# Shaping a nanobody interface on BlaI

The starting design is a 126-residue nanobody whose three binding loops, CDR1 to CDR3, rest against helices and an adjoining loop of BlaI, a transcriptional regulator from Actinomycetota. Every structure and outcome here reflects a computer prediction of the interface, not a laboratory measurement.

Target sequence: MFGDLEQAVMDVLWASPTAMSVRDVQAALANDRELAYTTVMTVMDRLAKKGQVTRELDGRAWQYRPSRTWVQMVANEIVGILSNGTPEQARAVLEAVHERVG

Starting nanobody: EVQLVESGGGLVQPGGSLRLSCAASGRTSSIFTMAWFRQAPGQEREFVAGIVVSVSWTLYADSVRGRFTNSRDNSKNTLYLQMNSLRAEDTAVYYCAASVIRGSLPIFLESTYNYWGQGTLVTVSS

This is the structural model for those sequences.
């Protein structure tokens, strides 16, 4: 679903009460790992191109927020996987998942 | 099933320091966020500090920024709140909270959290 750094960025964005700039995300990740600004920017740009985050220009800096909640994102991924099967196969998989999750 | 146990509360003079601990047990690998809330007598419970576990990113209420430090020892599944420069208005019961749900709910809202400790009393008095 996400690479290691992509996941870290998304975890920050999902927890944040407000949209975040590249510098905000860089600062949030600093306790975990030292990352160059351009590395964080590249990851956030990739996430935007994948449709995982949206951004708006606020003054001089882009502000990023998640396009979807984590639940919505995971559900979309599951639907994508199931789309190669029949509706009957999809229902059977969902039932099996339900049994395993509880 | 996550259980949270706070410790470290007590009586301290203004300007003093205390360190609170919150030990998490059970399905701790599923914890997404942890937070400290506090409730003074007659007041609503308010957010103090939170942490996004996977990246050790901490957020603070404005009233404690610069005085309190939130940190976590991942190997012990223990959240710490180092409280410095304590003031009378910091007197409250402090609660540890945890959420296992990644999502859209802000880290500072009580409703974000499914698991709560029983609280530890901090009294700041001369």
């Amino acid at each position: 679903m996400f690479g290691d750094l992509e996941q870290a960025v998304m975890d920050v964005l999902w927890a944040s009460p407000t949209a975040m700039s590249v510098r905000d995300v860089q600062a949030a990740l600093a306790n975990d790992r030292e990352l160059a600004y351009t590395t964080v920017m590249t990851v956030m740009d990739r996430l935007a191109k994948k449709g995982q985050v949206t951004r708006e220009l606020d003054g001089r800096a882009w502000q990023y927020r998640p396009s979807r909640t984590w639940v919505q994102m995971v559900a979309n991924e599951i639907v994508g996987i199931l789309s190669n099967g029949t509706p009957e196969q999809a229902r059977a998989v969902l039932e099996a998942v339900h049994e395993r999750v509880g | 099933e996550v259980q949270l146990v706070e410790s470290g509360g007590g009586l301290v003079q203004p300007g003093g320091s205390l360190r609170l601990s919150c030990a998490a047990s059970g399905r701790t690998s599923s914890i997404f966020t942890m937070a400290w809330f506090r409730q003074a007598p007659g007041q609503e419970r308010e957010f103090v500090a939170g942490i996004v576990v996977s990246v050790s990113w901490t957020l603070y209420a404005d009233s404690v920024r610069g005085r309190f430090t939130n940190s976590r020892d991942n190997s012990k599944n223990t959240l710490y709140l180092q409280m410095n420069s304590l003031r009378a208005e910091d007197t409250a019961v402090y609660y540890c909270a945890a959420s296992v749900i990644r999502g859209s709910l802000p880290i500072f809202l009580e409703s974000t959290y499914n698991y709560w400790g029983q609280g530890t009393l901090v009294t700041v008095s001369s």

Residues are numbered sequentially along each chain, without an antibody numbering scheme. In CDR2, Trp57 lies against target Val12, Ser16, Met20 and Ala28, and Val55 against target Ala8 and Leu29. Binder Ser54 hydrogen-bonds to target Asp11, and binder Ser56 has a backbone hydrogen bond with target Asn31.

In CDR1, Phe32 covers target Asp11 and Ala15. In CDR3, Arg102 forms a salt bridge with Asp11 and leans on target Trp14 and Trp70, while binder Pro106 and Phe108 meet target Pro17. Each mutant is made from, and compared with, the best design so far, called the baseline.

## The CDR2 patch and CDR3

How does V55T/W57Y, a pair of substitutions in CDR2, compare with the start?

Result: It comes out behind in the prediction. Binder Val55 and Trp57 cover a largely nonpolar patch in the baseline, and the mutant cannot be placed reliably. Threonine swaps a methyl for a hydroxyl and tyrosine offers a smaller ring system, so either could plausibly weaken that packing.

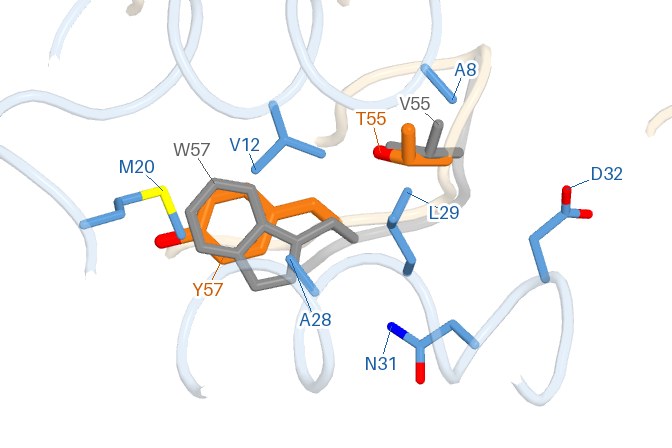
V55T/W57Y near target Ala8, Val12, Met20, Ala28 and Leu29, with old side chains gray, new ones orange and target residues blue. The close-ups each come from a single predicted structure, whose polar contacts are dashed; the text counts only contacts that most of the models share.

What happens with W57F/S104Y, which changes both CDR2 and CDR3?

Result: The mutant falls behind, with an uncertain binding position. Phenylalanine may be too small to span target Val12, Ser16, Met20 and Ala28 as tryptophan does. Binder Ser104 has no consistent contact to lose, though a bulky tyrosine there could disturb its loop.

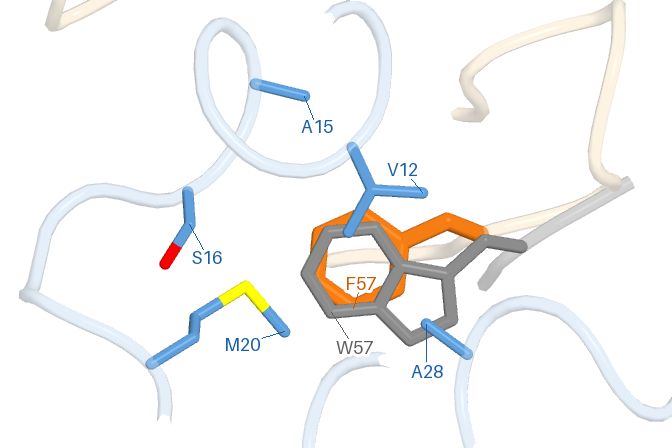
W57F beside target Val12, Ala15, Ser16, Met20 and Ala28.

Where does S56L/G103A land, with nonpolar bulk added to the same two loops?

Result: It comes out about level, and the baseline stays. Binder Ser56 bonds to target Asn31 through backbone, and binder Gly103 only grazes target Trp14 and Trp70, so little side-chain contact may be at stake. The mutant's placement is too uncertain to confirm this.

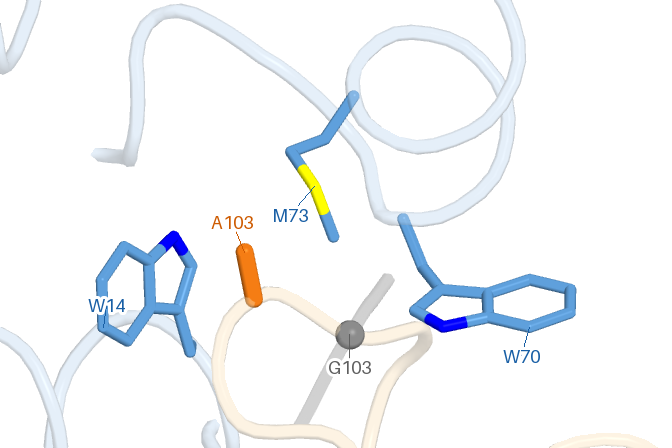
G103A with target Trp14, Trp70 and Met73.

## Around target Asp11 and Pro17

How does the prediction treat F32H/P106Y, in CDR1 and CDR3?

Result: This pair finishes behind. A more polar ring replaces the one on target Asp11 and Ala15, and a large tyrosine replaces the rigid proline on target Pro17. No dependable arrangement emerges, and the two effects cannot be separated.

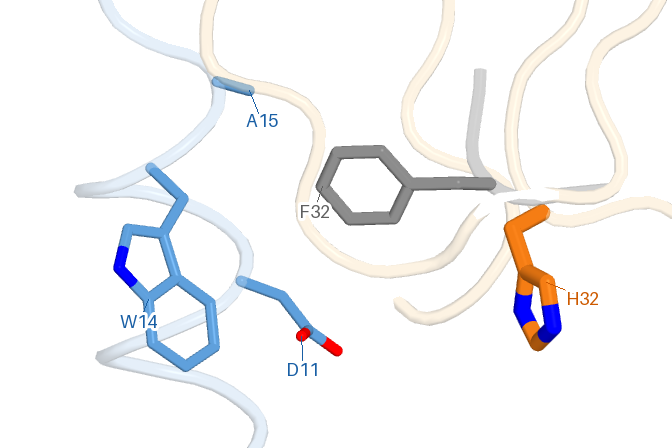
F32H next to target Asp11, Trp14 and Ala15.

What does S54W, alone in CDR2, do?

Result: It puts the mutant behind. Binder Ser54 offers a small hydroxyl to target Asp11. Tryptophan removes that group and probably crowds the helix, although the prediction does not settle on a position for this mutant.

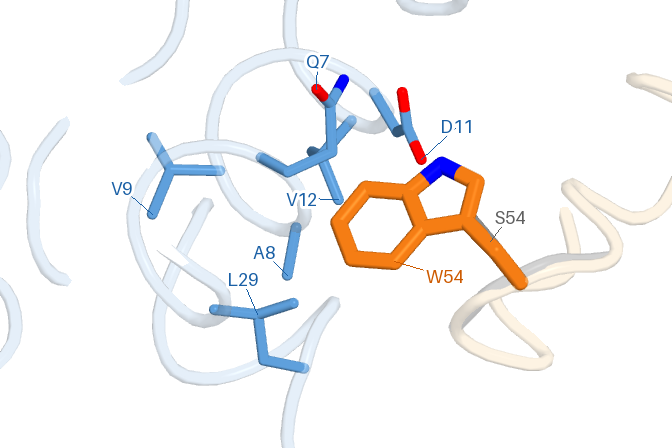
S54W laid onto the baseline's pose, among target Gln7, Ala8, Asp11, Val12 and Leu29.

What does F108D, alone in CDR3, do?

Result: It comes out far ahead and becomes the baseline. Binder Asp108 rests against target Pro17 as phenylalanine did, while the backbone bond between binder Ser56 and target Asn31 disappears. These contacts do not explain the gain. One possibility is that a small charged group suits a partly exposed site better than a greasy ring.

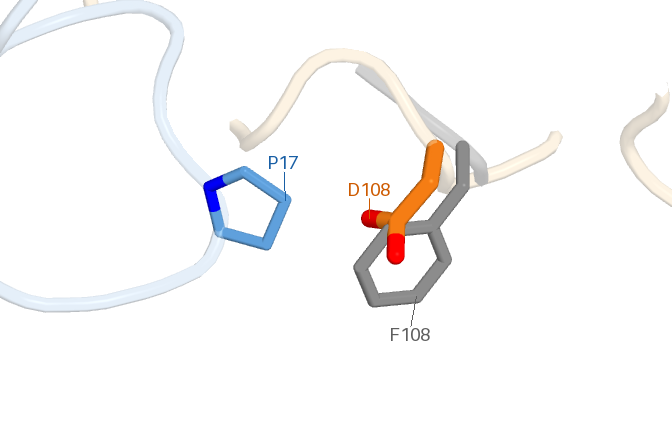
F108D alongside target Pro17.

## CDR2 and CDR3 along the target helices

With Asp108 carried forward, how does V52D/S56R in CDR2 fare?

Result: It lands far behind, without a reliable placement. In the baseline, binder Val52 only brushes target Asp11 and Ala15, and binder Ser56 only brushes target Asn31. A new carboxylate near Asp11 could be repelled, but the long, charged arginine may also contribute.

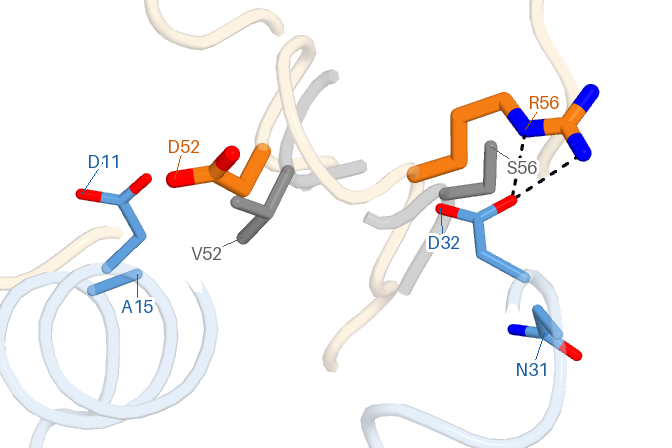
V52D/S56R with target Asp11, Ala15, Asn31 and Asp32.

What follows from S54A in CDR2?

Result: The prediction places it behind. Alanine cannot make serine's side-chain hydrogen bond and just skims target Asp11 and Asp32. The backbone bond between binder Ser56 and target Asn31 returns without making up the difference. Since both alanine and tryptophan trail serine, its small hydroxyl appears to matter.

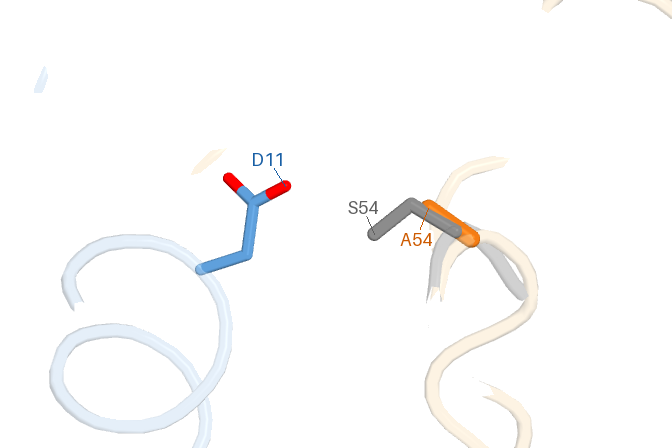
S54A facing target Asp11.

How does V55H/I107L, spanning CDR2 and CDR3, compare?

Result: This mutant comes out far behind, and its position is unresolved. Histidine is larger and more polar than the valine on target Ala8 and Leu29. Binder Ile107 packs against target Ala15 and Pro17 and shares a backbone-to-backbone hydrogen bond with Ala15. Leucine could keep that bond, but its different branching might shift the fit.

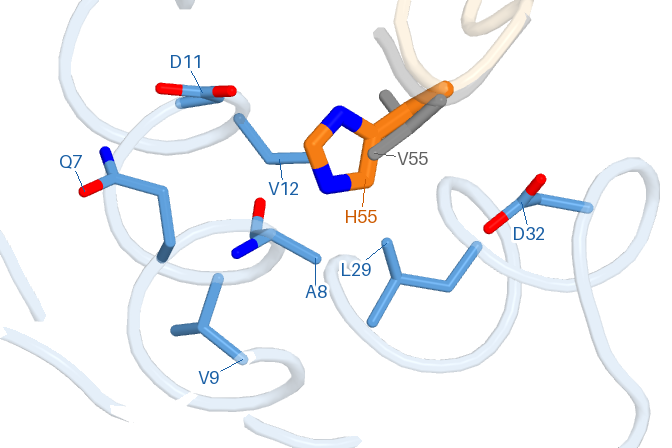
V55H laid onto the baseline's pose, near target Ala8, Val12, Leu29 and Asp32.

What is the effect of G103L in CDR3?

Result: It ends up behind. Glycine lightly touches target Trp14, Thr69 and Trp70, whereas leucine packs against Trp70. The added contact does not account for the loss; the loop may need glycine's flexibility or a close approach that a large side chain prevents.

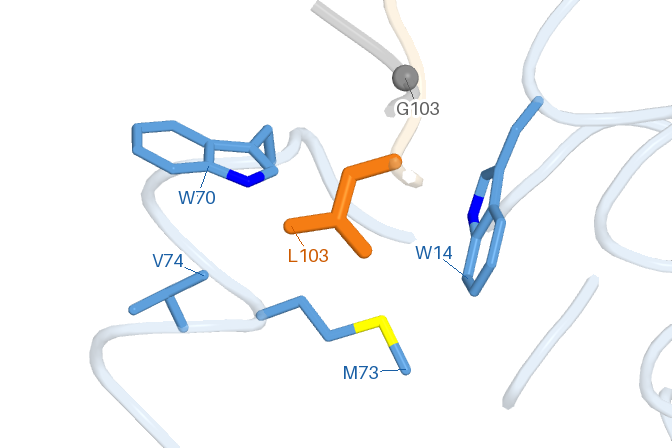
G103L among target Trp14, Trp70, Met73 and Val74.

How does the CDR3 substitution P106Y fare by itself?

Result: It comes out behind the baseline. Tyrosine still lies on target Pro17, and binder Ser56 regains its backbone bond with target Asn31, so the contacts offer no clear cause. Proline's restraint on the backbone may help shape CDR3.

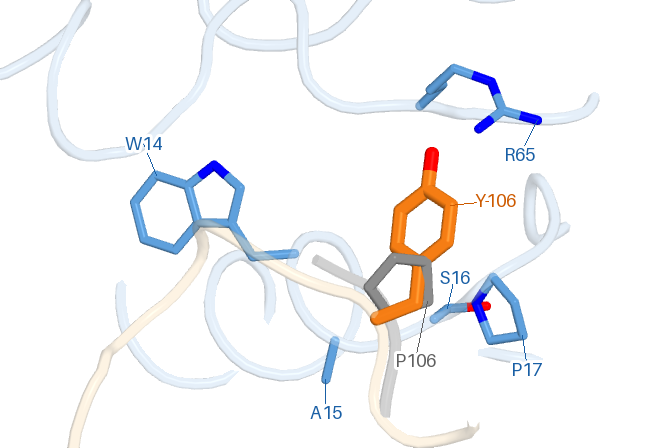
P106Y with target Trp14, Ala15, Ser16, Pro17 and Arg65.

## CDR1 and the neighboring loops

Where does F32N/S54N, with asparagines in CDR1 and CDR2, finish?

Result: It finishes far behind, with no trustworthy model of the complex. Both original residues meet target Asp11, binder Phe32 by packing and Ser54 by a hydrogen bond. Asparagine can donate such a bond, but its longer reach may not suit position 54. Either substitution could be responsible.

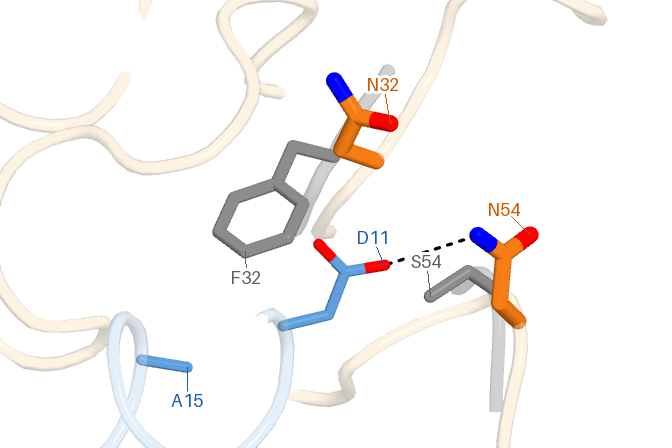
F32N/S54N beside target Asp11 and Ala15.

What happens when CDR2 and CDR3 change together in V55H/P106Y?

Result: The combination drops far behind. The baseline packs binder Val55 on target Ala8 and Leu29 and binder Pro106 on target Pro17, but the mutant's contacts cannot be read with confidence. P106Y alone costs less, which suggests that histidine fits poorly on valine's nonpolar patch.

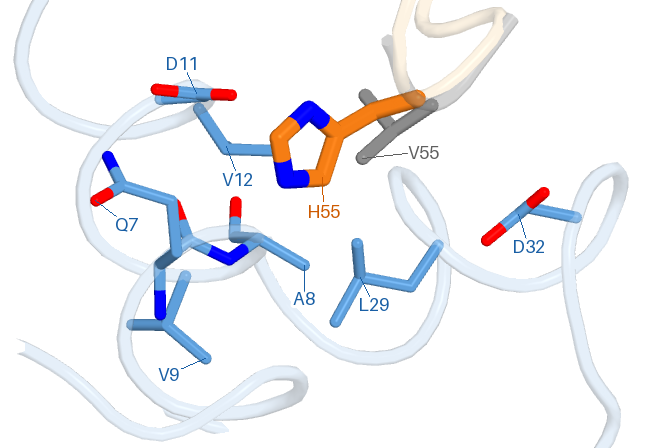
V55H overlaid on the baseline's pose, with target Ala8, Asp11, Val12 and Leu29.

How does F32W/L105G, in CDR1 and CDR3, turn out?

Result: It comes out ahead, and both substitutions join the baseline. Binder position 32 shifts its packing from target Asp11 to Trp14 and Ala15, plausibly better partners for an aromatic ring. Binder Gly105 grazes those same residues, where leucine grazed only Trp14, and binder Pro106 stops packing on target Pro17. The gain could come from the larger ring, a freer CDR3, or both.

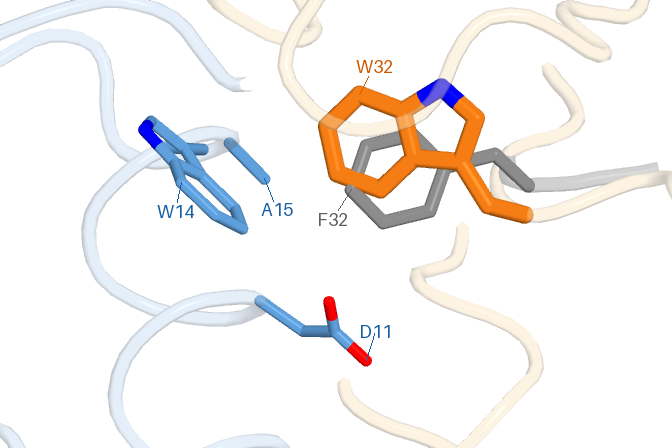
F32W near target Asp11, Trp14 and Ala15.

From that baseline, what does W32M/T112N, again in CDR1 and CDR3, bring?

Result: The mutant moves ahead and is carried forward. Binder Met32 gives up the packing on target Trp14 and Ala15, and binder position 112 has no consistent contact before or after. Elsewhere, binder Gly103 gains a backbone-to-backbone hydrogen bond with target Trp70, and binder Pro106 returns to target Pro17 as binder Leu59 leaves it. The benefit may therefore be indirect, through loop placement, and neither substitution can be singled out.

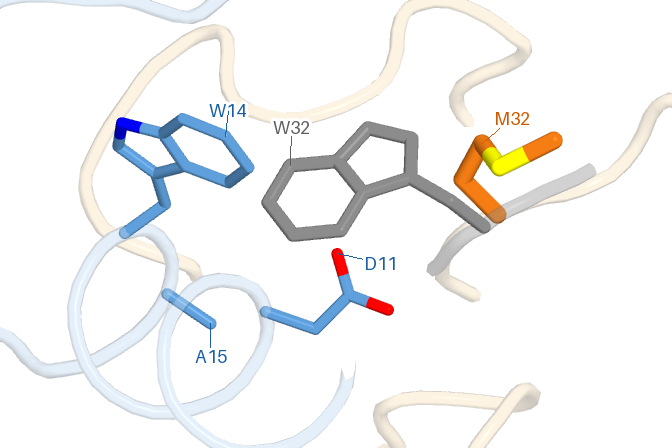
W32M with target Asp11, Trp14 and Ala15.

## Near target Trp14 and Trp70

How does S56T/R102Y, in CDR2 and CDR3, compare with the baseline?

Result: It comes out behind. Binder Arg102 packs along target Gln7, Trp14 and Trp70 and pairs its charge with Asp11, while tyrosine keeps only the Trp70 contact. Binder Thr56 gains a backbone bond with target Asn31, and binder Val55 loses its packing on target Asp32. The missing salt bridge is a likely cause, though it is not isolated here.

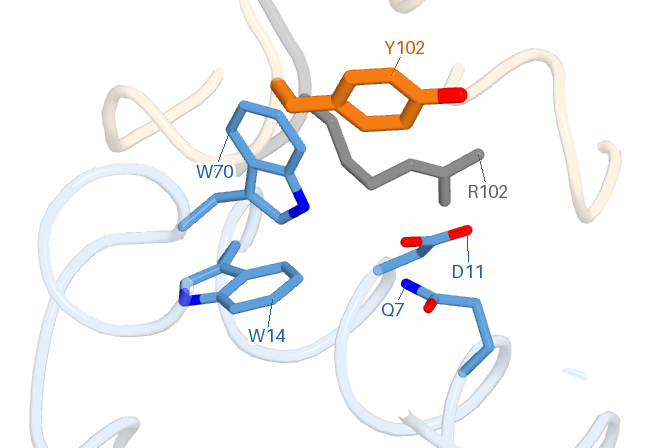
R102Y among target Gln7, Asp11, Trp14 and Trp70.

What about V52S/R102Q, in the same loops?

Result: The prediction puts it far behind and finds no secure placement. Glutamine is shorter than arginine and neutral, so it cannot form the salt bridge with target Asp11. Serine also replaces a valine that lightly touches target Asp11 and Ala15 and may support CDR2, so both substitutions could contribute.

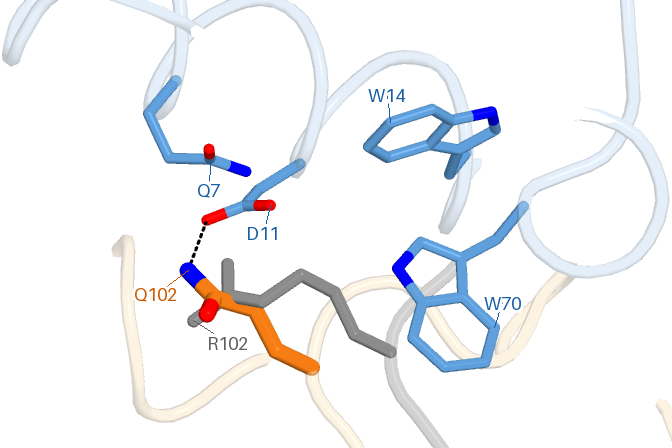
R102Q beside target Gln7, Asp11, Trp14 and Trp70.

## The whole interface

The best design carries F32M/L105G/F108D/T112N relative to the start. It comes out far ahead of the starting nanobody, and its interface is predicted with confidence.

Final nanobody: EVQLVESGGGLVQPGGSLRLSCAASGRTSSIMTMAWFRQAPGQEREFVAGIVVSVSWTLYADSVRGRFTNSRDNSKNTLYLQMNSLRAEDTAVYYCAASVIRGSGPIDLESNYNYWGQGTLVTVSS

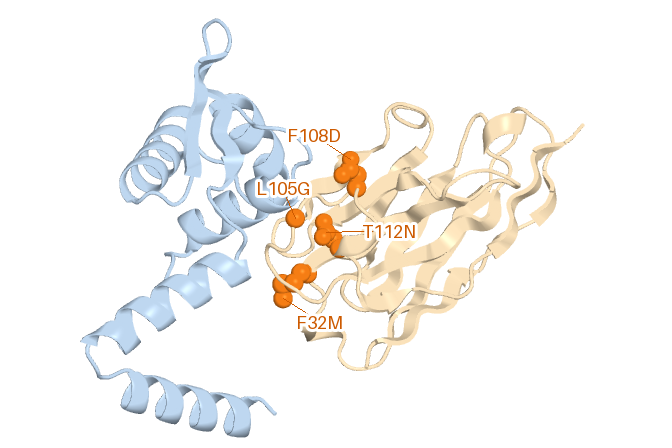
The final complex, with the target pale blue, the binder pale orange and side chains that differ from the start as orange spheres.

On this face of BlaI, the predictions favor a binder that meets target Asp11 with a small hydroxyl, Ser54, and a long positive side chain, Arg102, which also lies along target Gln7, Trp14 and Trp70. Nearby, they favor compact, nonpolar Val55 on target Ala8 and Leu29, and the broad ring of Trp57 across target Val12, Ser16, Met20 and Ala28. Support for Trp57 and Arg102 comes from their contacts and from paired substitutions only.

In CDR3, the favored design has Gly103 and Ile107 bonding to the backbone of target Trp70 and Ala15, respectively, with binder Pro106 and Asp108 against target Pro17. Aspartate in place of phenylalanine at 108 is the clearest single gain. Binder Met32, Gly105 and Asn112 are favored only as parts of combinations.

The predictions argue against removing the binder's hydroxyl at 54 or adding bulk at 103 or 106. Less directly, they discourage polar residues at 55, smaller rings at 57, a neutral residue at 102 and a negative charge at 52, beside target Asp11.